# Side-chain changes at the interface of a minibinder with a SnoaL-like protein

The target was a SnoaL-like domain-containing protein from Actinomycetes.

Target sequence: MTDTARQFMTEFFTSFTREITADGSDPGPVVDRYYTPDIVQTADGIRIDRERLVAHIRPVRKNLADFAFEVHEALRDGERIAARFTIHATDRRGRRTATEVHLFGELAPDGRIRRTHQLSRTIKDPEADGTSPRGEEASKEGDGP

Starting binder sequence: SDLDEEDAEELLPVMRALKAEGTFRGRPTRALGFYSYWIPSSRRWVAFPNVTPEEIEAVAARL

In silico complex, binder last:
Amino acid sequence: MTDTARQFMTEFFTSFTREITADGSDPGPVVDRYYTPDIVQTADGIRIDRERLVAHIRPVRKNLADFAFEVHEALRDGERIAARFTIHATDRRGRRTATEVHLFGELAPDGRIRRTHQLSRTIKDPEADGTSPRGEEASKEGDGP
Amino acid sequence: SDLDEEDAEELLPVMRALKAEGTFRGRPTRALGFYSYWIPSSRRWVAFPNVTPEEIEAVAARL
């Protein structure tokens, strides 16, 4: 059960992030494929609706060169999900951060996310200076652009 | 928690603009590994990809 939930969350976030950063993709339709029209994501106390999710894609495209999701644990019970994961991000200057996210959420019956509540903590990756690790193999965050 | 001076110089104009909009006072979120502020007047985000909250507060203290 937990392995299935981890796989779902990993694929969800990675696929979403890959799609929003793909050349020529239209951000609105991509968001609609993963989130319901009435989505509200509460991230660190800030409410983010569909408009704000769509609008965040622009700075993601501007700044993000590479990413990877590491899902540590996840649970799914019907339409309720919970996950703890780390987003490893590389900016266009080659600098890296790690953001650990704790997320509780609700899925619509069709599997799109309808609500999340999440807290996060970001640290800089001390091993990031000067080395170019896994540059081509990109995976993107799914907890809102 | 050290932000080099080049990064601080990139942040200062953005922080001044946020302060002028009245949005600066602690309404950031961390989405997708970015430290982001929503700007209501332009309906856009300003995002900082390689910073921590402590580093942003240190730059803000220079305003």

All structures and changes in binding described here were predicted by computation, and none was measured.

## The central loop and second strand

The first mutant combined D7N, P28N, L32R and T52D. In the starting binder, Asp7 formed salt bridges with target Arg93 and Arg95, Pro28 grazed target Ile46, Leu32 lay against target Val60, and Thr52 met target Lys124. The mutant ranked far lower, and its placement on the target was unreliable. Losing an acid and putting a charge into a hydrophobic contact were both plausible costs, but could not be separated.

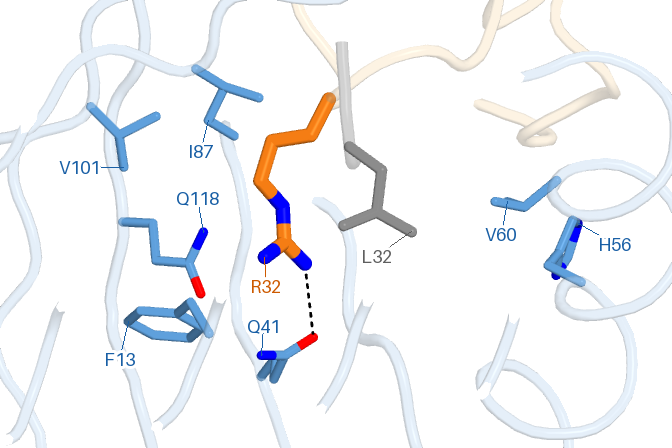
L32R near target His56, Val60 and Ile87, with the old side chain in gray, the new one in orange and target residues in blue. Throughout, dashed lines are the polar contacts of just the one model drawn; the text counts only contacts that most of the models share.

A31Y, L32G, R43D and N50V came next. Ala31 had only brushed target His56, Leu32 had contacted target Val60, and Arg43 had paired with target Glu51. Asn50 had rested on target Arg95, with a backbone hydrogen bond to target Lys124. The predicted effect was strongly negative, and no dependable pose emerged. Stripping away the leucine side chain or setting an acid opposite Glu51 might have contributed.

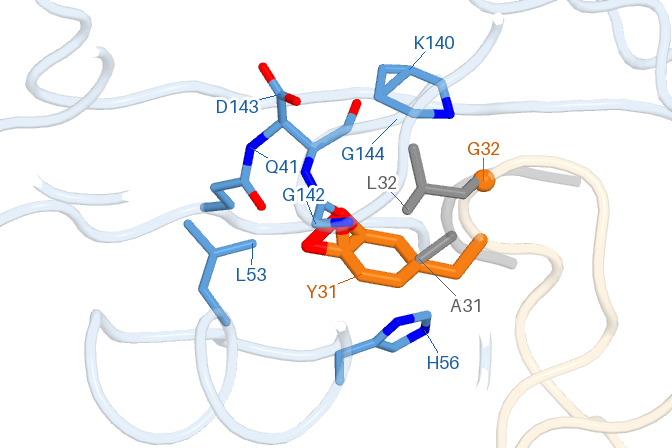
A31Y and L32G, with target Gln41, Leu53 and His56.

T29P replaced a loop threonine that touched target Ile46 and hydrogen-bonded to the backbone of target Ala43. It was heavily disfavored by the calculation, which could not place the binder with confidence. Proline cannot donate a hydrogen bond, and the loop may have depended on that one in this setting.

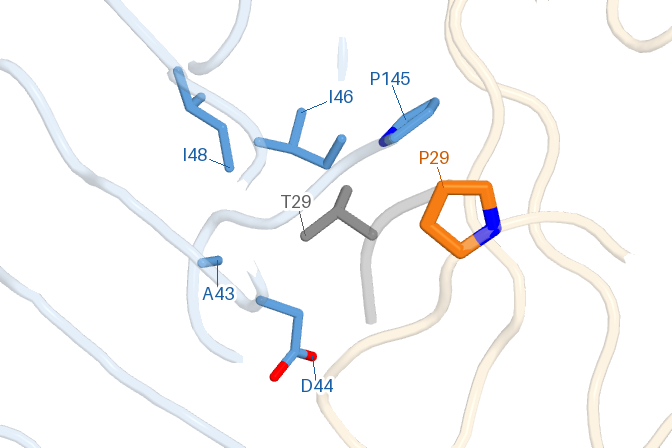
T29P beside target Ala43, Asp44, Ile46 and Ile48.

L32I exchanged the leucine against target Val60 for its isomer. This mutant ranked lower, with an uncertain pose. Since isoleucine is similarly hydrophobic but branches nearer the backbone, shape probably mattered at this position.

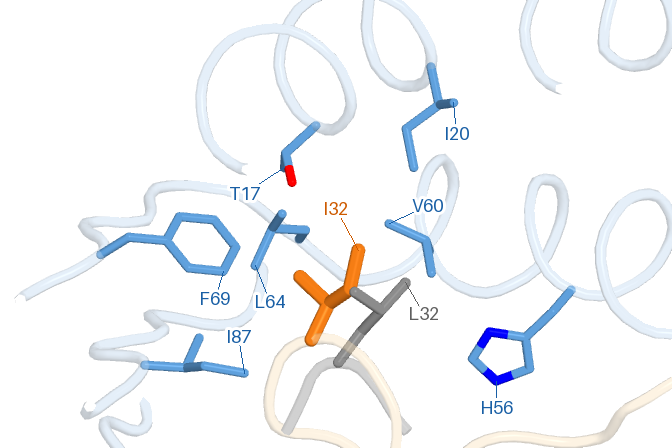
L32I among target Thr17, Ile20, Val60 and Leu64.

A47Y enlarged a residue on the binder's second strand that sat against target Pro59. The change was predicted to be highly deleterious and gave no trustworthy complex. The target helix may have left too little room for a ring, and the starting design remained the running best.

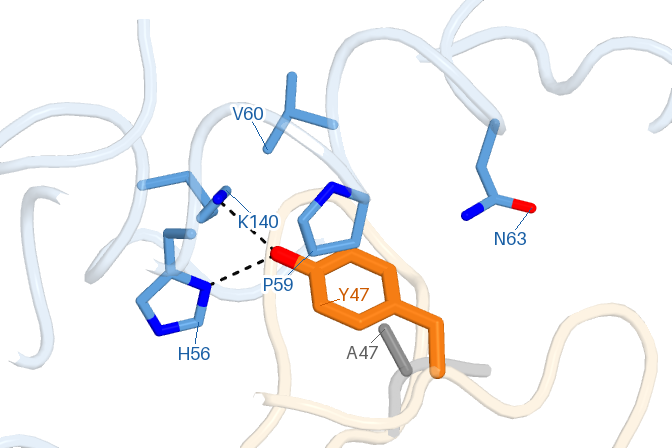
A47Y facing target His56, Pro59, Val60 and Asn63.

## Contacts with the target's strands and helix

R30M removed a loop arginine that hydrogen-bonded to the backbone of target Ser120. The predicted effect was positive, and the mutant became the running best. Met30 settled against target Thr99, binder Ala31 closed on target His56, and binder Tyr35 gained hydrogen bonds to target Ser120 and Thr122, although binder Ala47 left target Pro59. A flexible, uncharged side chain was probably easier to bury against these strands.

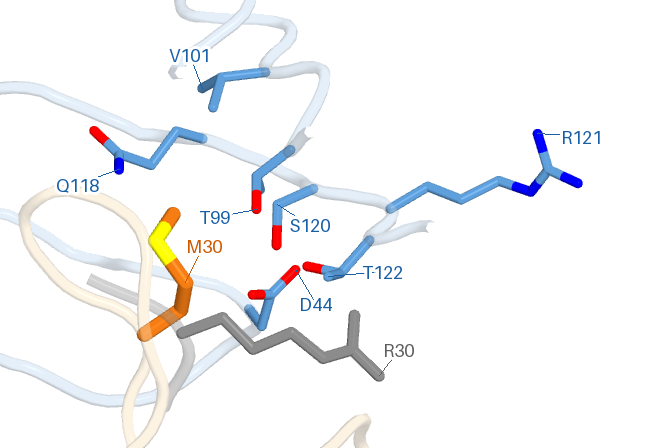
R30M with target Thr99, Val101, Gln118 and Ser120.

N50A shortened an asparagine that now touched target Arg95 and Lys124 and made a backbone hydrogen bond to the latter. The change was predicted to be neutral and was not carried forward. Ala50 retained only the Arg95 contact, suggesting that the link from this position to Lys124 was dispensable.

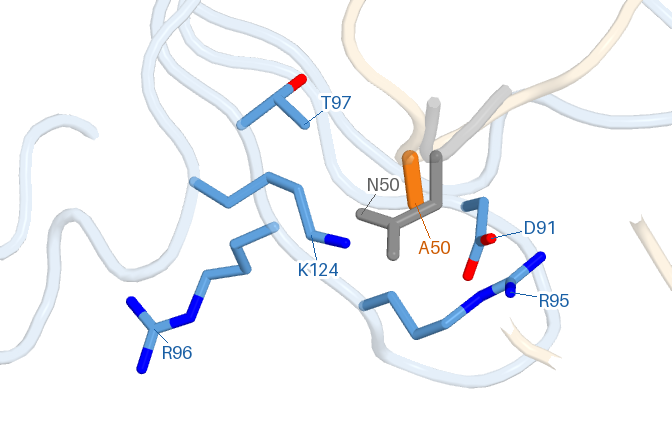
N50A near target Asp91, Arg95 and Lys124.

T29P was then tried alongside Met30, where binder Thr29 contacted target Ile46 and Ile48 but no longer hydrogen-bonded to target Ala43. The mutant ranked higher and became the running best. Pro29 touched all of these residues, while binder Arg25 and Arg27 reached target Ile46 and Asp44, respectively, and binder Asp2 gained a backbone hydrogen bond to target Lys124. With no hydrogen bond left to sacrifice, the ring could apparently add nonpolar contact and stiffen the loop. The same change had thus given opposite results in two backgrounds.

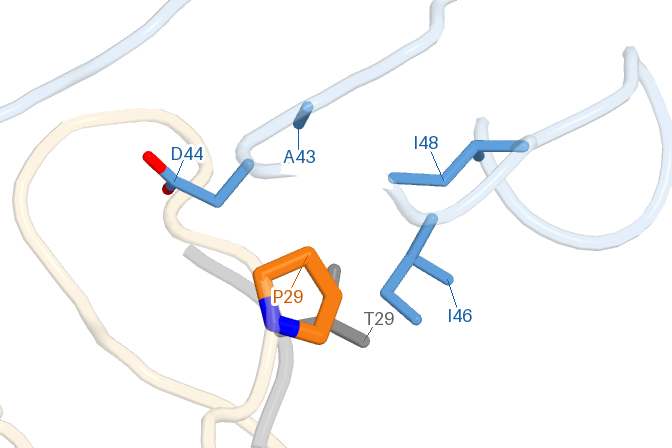
T29P with target Ala43, Asp44, Ile46 and Ile48.

S36Y replaced a serine on the binder's first strand that hydrogen-bonded to target His56. The calculation strongly disfavored it. Tyr36 lay on target Pro59 instead, the binder shifted, and salt bridges from binder Asp4 to target Arg95 and from binder Glu6 to target Arg93 disappeared. The ring was probably too large for the serine's place.

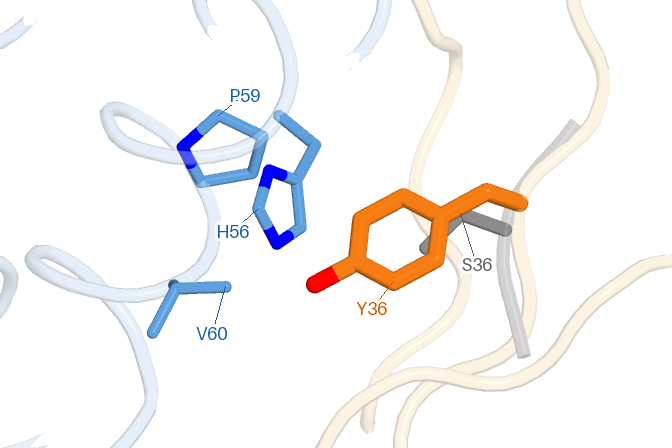
S36Y opposite target His56, Pro59 and Val60.

## The central loop and outlying contacts

The next mutant carried D2R, L32H, P49K and E55K. Binder Asp2 had made a backbone hydrogen bond to target Lys124, and Glu55 a salt bridge with it. Leu32 had touched target Ile20 and Val60, and Pro49 target Asn63 and Asp91. The predicted effect was large and negative. His32 added contacts with target Phe16 and Thr17, and Lys49 kept the proline's partners, but Arg2 and Lys55 made no lasting contact. Binder Asp4 and Glu6 also lost their salt bridges. Added positive charge near target Arg93, Arg95 and Lys124 was a likely cause, though no change was isolated.

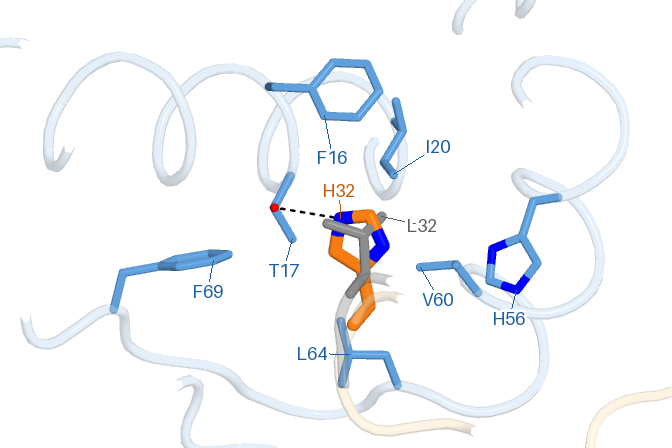
L32H among target Phe16, Thr17, Ile20 and Val60.

R25N shortened a loop arginine that rested on target Ile46. The mutant ranked much lower. Asn25 did not engage the target, and binder Met30 lost its contact with target Ile87 and its backbone hydrogen bond to target Gln118. The effect seemed to have spread along the loop, although the contacts did not show why.

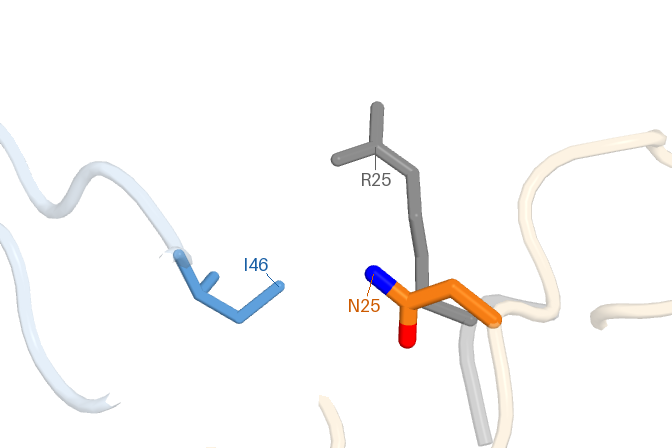
R25N next to target Ile46.

P13A, R25T, A31L and P53G were introduced together. In the binder, Pro13 had no persistent target contact, Arg25 lay on target Ile46, Ala31 met target His56, and Pro53 skimmed target Thr122. The combination was predicted to be beneficial and became the running best. Leu31 reached target Ile48 as well as His56, Thr25 only grazed Ile46, and Ala13 and Gly53 made no stable contact. Binder Thr52 gained target Ile123, and binder Glu54 paired with target Arg121, while the salt bridges of binder Glu6 and Arg27 were lost. Better filling by leucine or an adjustment of the second helix might have helped, but neither could be credited alone. Arginine was evidently not essential at position 25 in this combination.

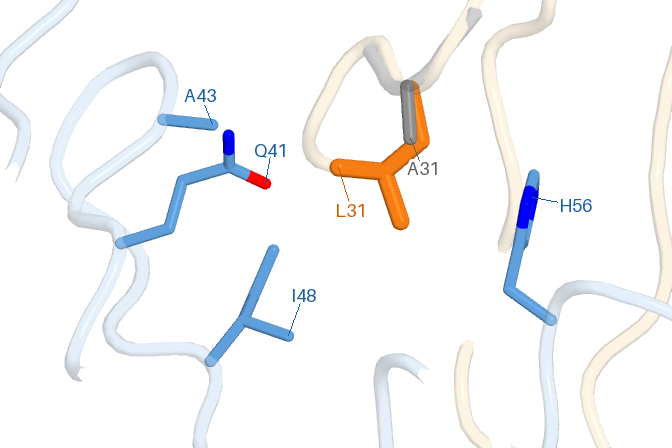
A31L with target Gln41, Ala43, Ile48 and His56.

## The target's basic patch and the loop-facing surface

N50Q lengthened the binder residue that contacted target Arg95 and Lys124. It was disfavored by the calculation. Gln50 stayed on Arg95 and hydrogen-bonded to its backbone but left Lys124, and binder Thr52 lost target Ile123. Because alanine had also given up Lys124 without penalty, the extra length was the likelier problem.

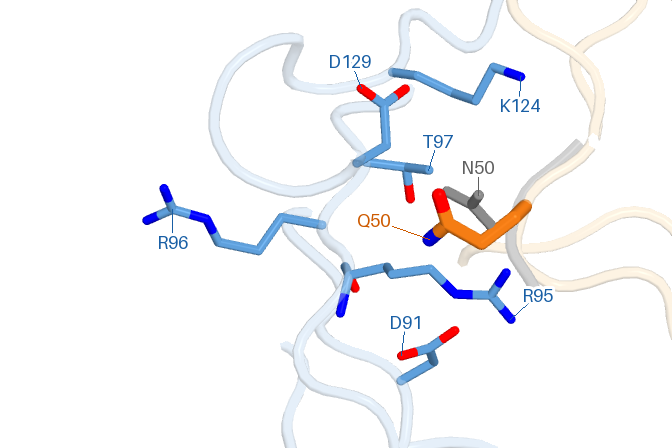
N50Q near target Arg95, Arg96 and Lys124.

N50K placed a positive charge at the same site between target Arg95 and Lys124. This mutant ranked lower. Lys50 made a backbone hydrogen bond to Arg95 but lay against the like-charged target Arg93, and the binder moved, breaking the salt bridges of its Asp4 and Asp7. Repulsion probably compounded the difficulty of fitting a long side chain.

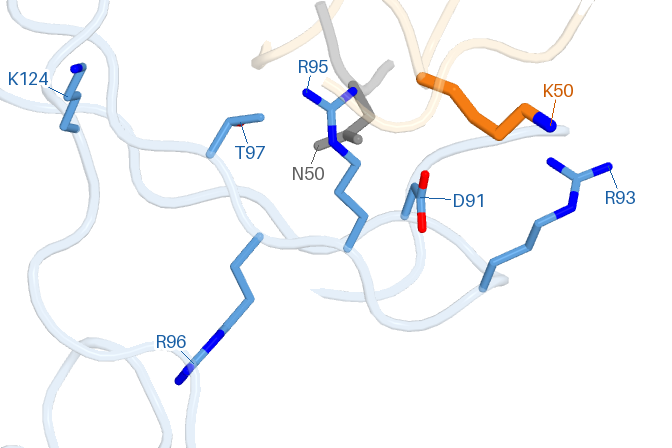
N50K with target Arg93, Arg95 and Lys124.

Another mutant joined L3Y, P29V, M30V and E55Q. Binder Leu3 had brushed target Lys124, with which Glu55 formed a salt bridge. Pro29 had covered target Ala43, Ile46 and Ile48, while Met30 touched target Ile87, Thr99 and Ser120 and made a backbone hydrogen bond to target Asp44. The set was predicted to be very deleterious. Val29 lost Ala43, Val30 lost Ile87 and Asp44, Gln55 scarcely reached Lys124, and Tyr3 had no regular partner. Binder Glu54 also parted from target Arg121. Poorer loop packing and lost charge pairing may have shared the cost.

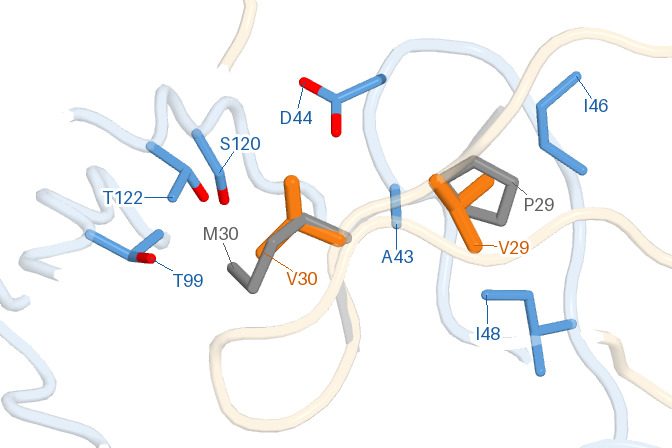
M30V and P29V with target Ala43, Ile46, Ile48, Thr99 and Ser120.

L3N, T25V, M30Y and L31K followed. Binder Leu3 and Thr25 had lightly touched target Lys124 and Ile46, respectively. Met30 had contacted target Asp44, Ile87, Thr99 and Ser120, and Leu31 target Ile48 and His56. The predicted effect was negative. Val25 met Ile46 more fully, Asn3 grazed target Arg93, and Lys31 added a hydrogen bond to target Gln41, but Tyr30 kept only Thr99. Salt bridges from binder Asp4 and Asp7 were lost too. The rigid ring may have fitted less well than methionine, though it was not tested alone.

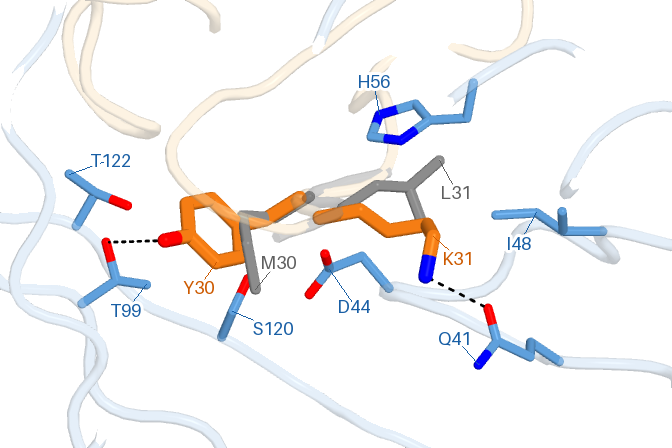
M30Y and L31K with target Gln41, Ile48, His56 and Thr99.

E55P replaced the glutamate in the binder's second helix that paired with target Lys124. It ranked far below the running best. Pro55 made no sustained contact, binder Pro49 left target Asn63 and Asp91, and binder Pro29 left target Ile48. Proline probably disturbed the helix as well as removing the charge.

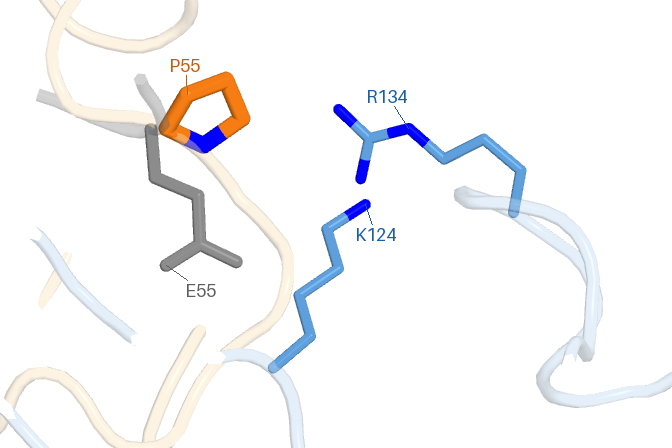
E55P with target Lys124 and Arg134.

D2N, P29M, L32N and E55Q were also combined. Binder Asp2 had grazed target Lys124, Glu55 had paired with it, and Pro29 had contacted target Ala43, Ile46 and Ile48. Leu32 had sat loosely in a largely hydrophobic pocket including target Phe16, Ile20, Val60, Phe69 and Ile87. The calculation disfavored the mutant by a wide margin. Asn2 and Gln55 hydrogen-bonded to Lys124, Met29 lost Ala43, and Asn32 lay against Val60 and hydrogen-bonded to target His56. The new polar contacts apparently did not compensate for the lost salt bridge and altered packing.

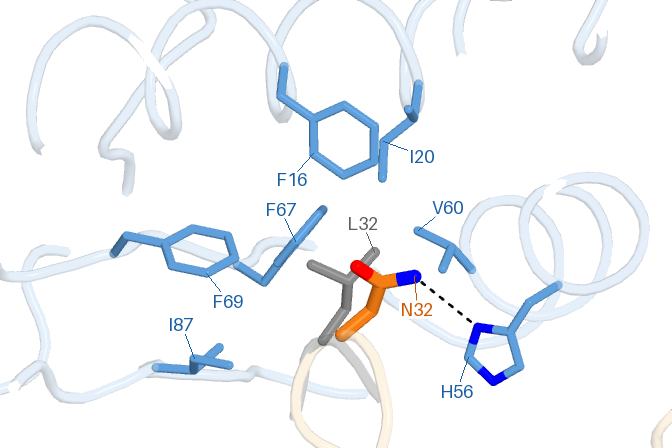
L32N among target Phe16, Ile20, His56, Val60 and Phe69.

## What the target wants from a binder

The best design overall carried P13A, R25T, T29P, M30 from the R30M change, A31L and P53G. It ranked far higher than the start, and its interface was predicted with confidence.

Final binder sequence: SDLDEEDAEELLAVMRALKAEGTFTGRPPMLLGFYSYWIPSSRRWVAFPNVTGEEIEAVAARL

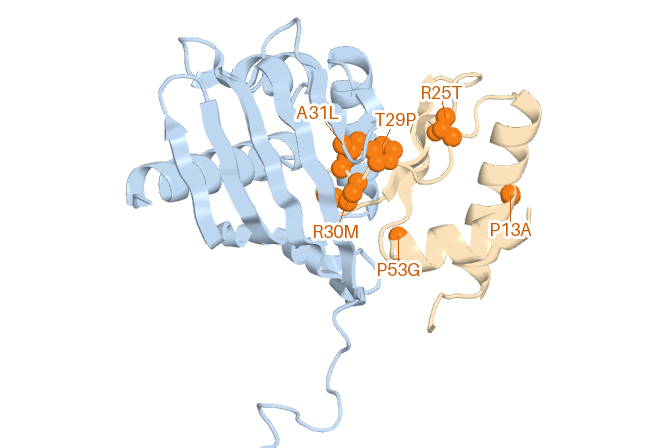
The final complex, with the target in pale blue, the binder in pale orange and side chains that differ from the start as orange spheres.

The predictions favored a nonpolar binder loop, with methionine at position 30 against target Ile87, Thr99 and Ser120 and, once that was present, proline at 29 against target Ala43, Ile46 and Ile48. Leu31 suited target Ile48 and His56, although it was only tested in combination. Leu32 was best left alone, since even isoleucine ranked lower.

Along the target's helix, the favored design kept a small hydrogen-bonding Ser36 opposite target His56 and a small Ala47. Binder Trp38 and Trp45 covered target Arg52 and Ala55, and binder Phe34 met target Asn63 and Leu64, though these aromatics were never varied. Binder Arg43 paired with target Glu51.

The target's basic residues were matched by binder acids: Asp4 and Asp7 at target Arg93 and Arg95, Glu54 at target Arg121, and Glu55 at target Lys124. Binder position 50 was best kept short and uncharged. The predictions argued against positive charge facing this patch, tyrosine at binder position 36 or 47, asparagine at 25, and proline at 55.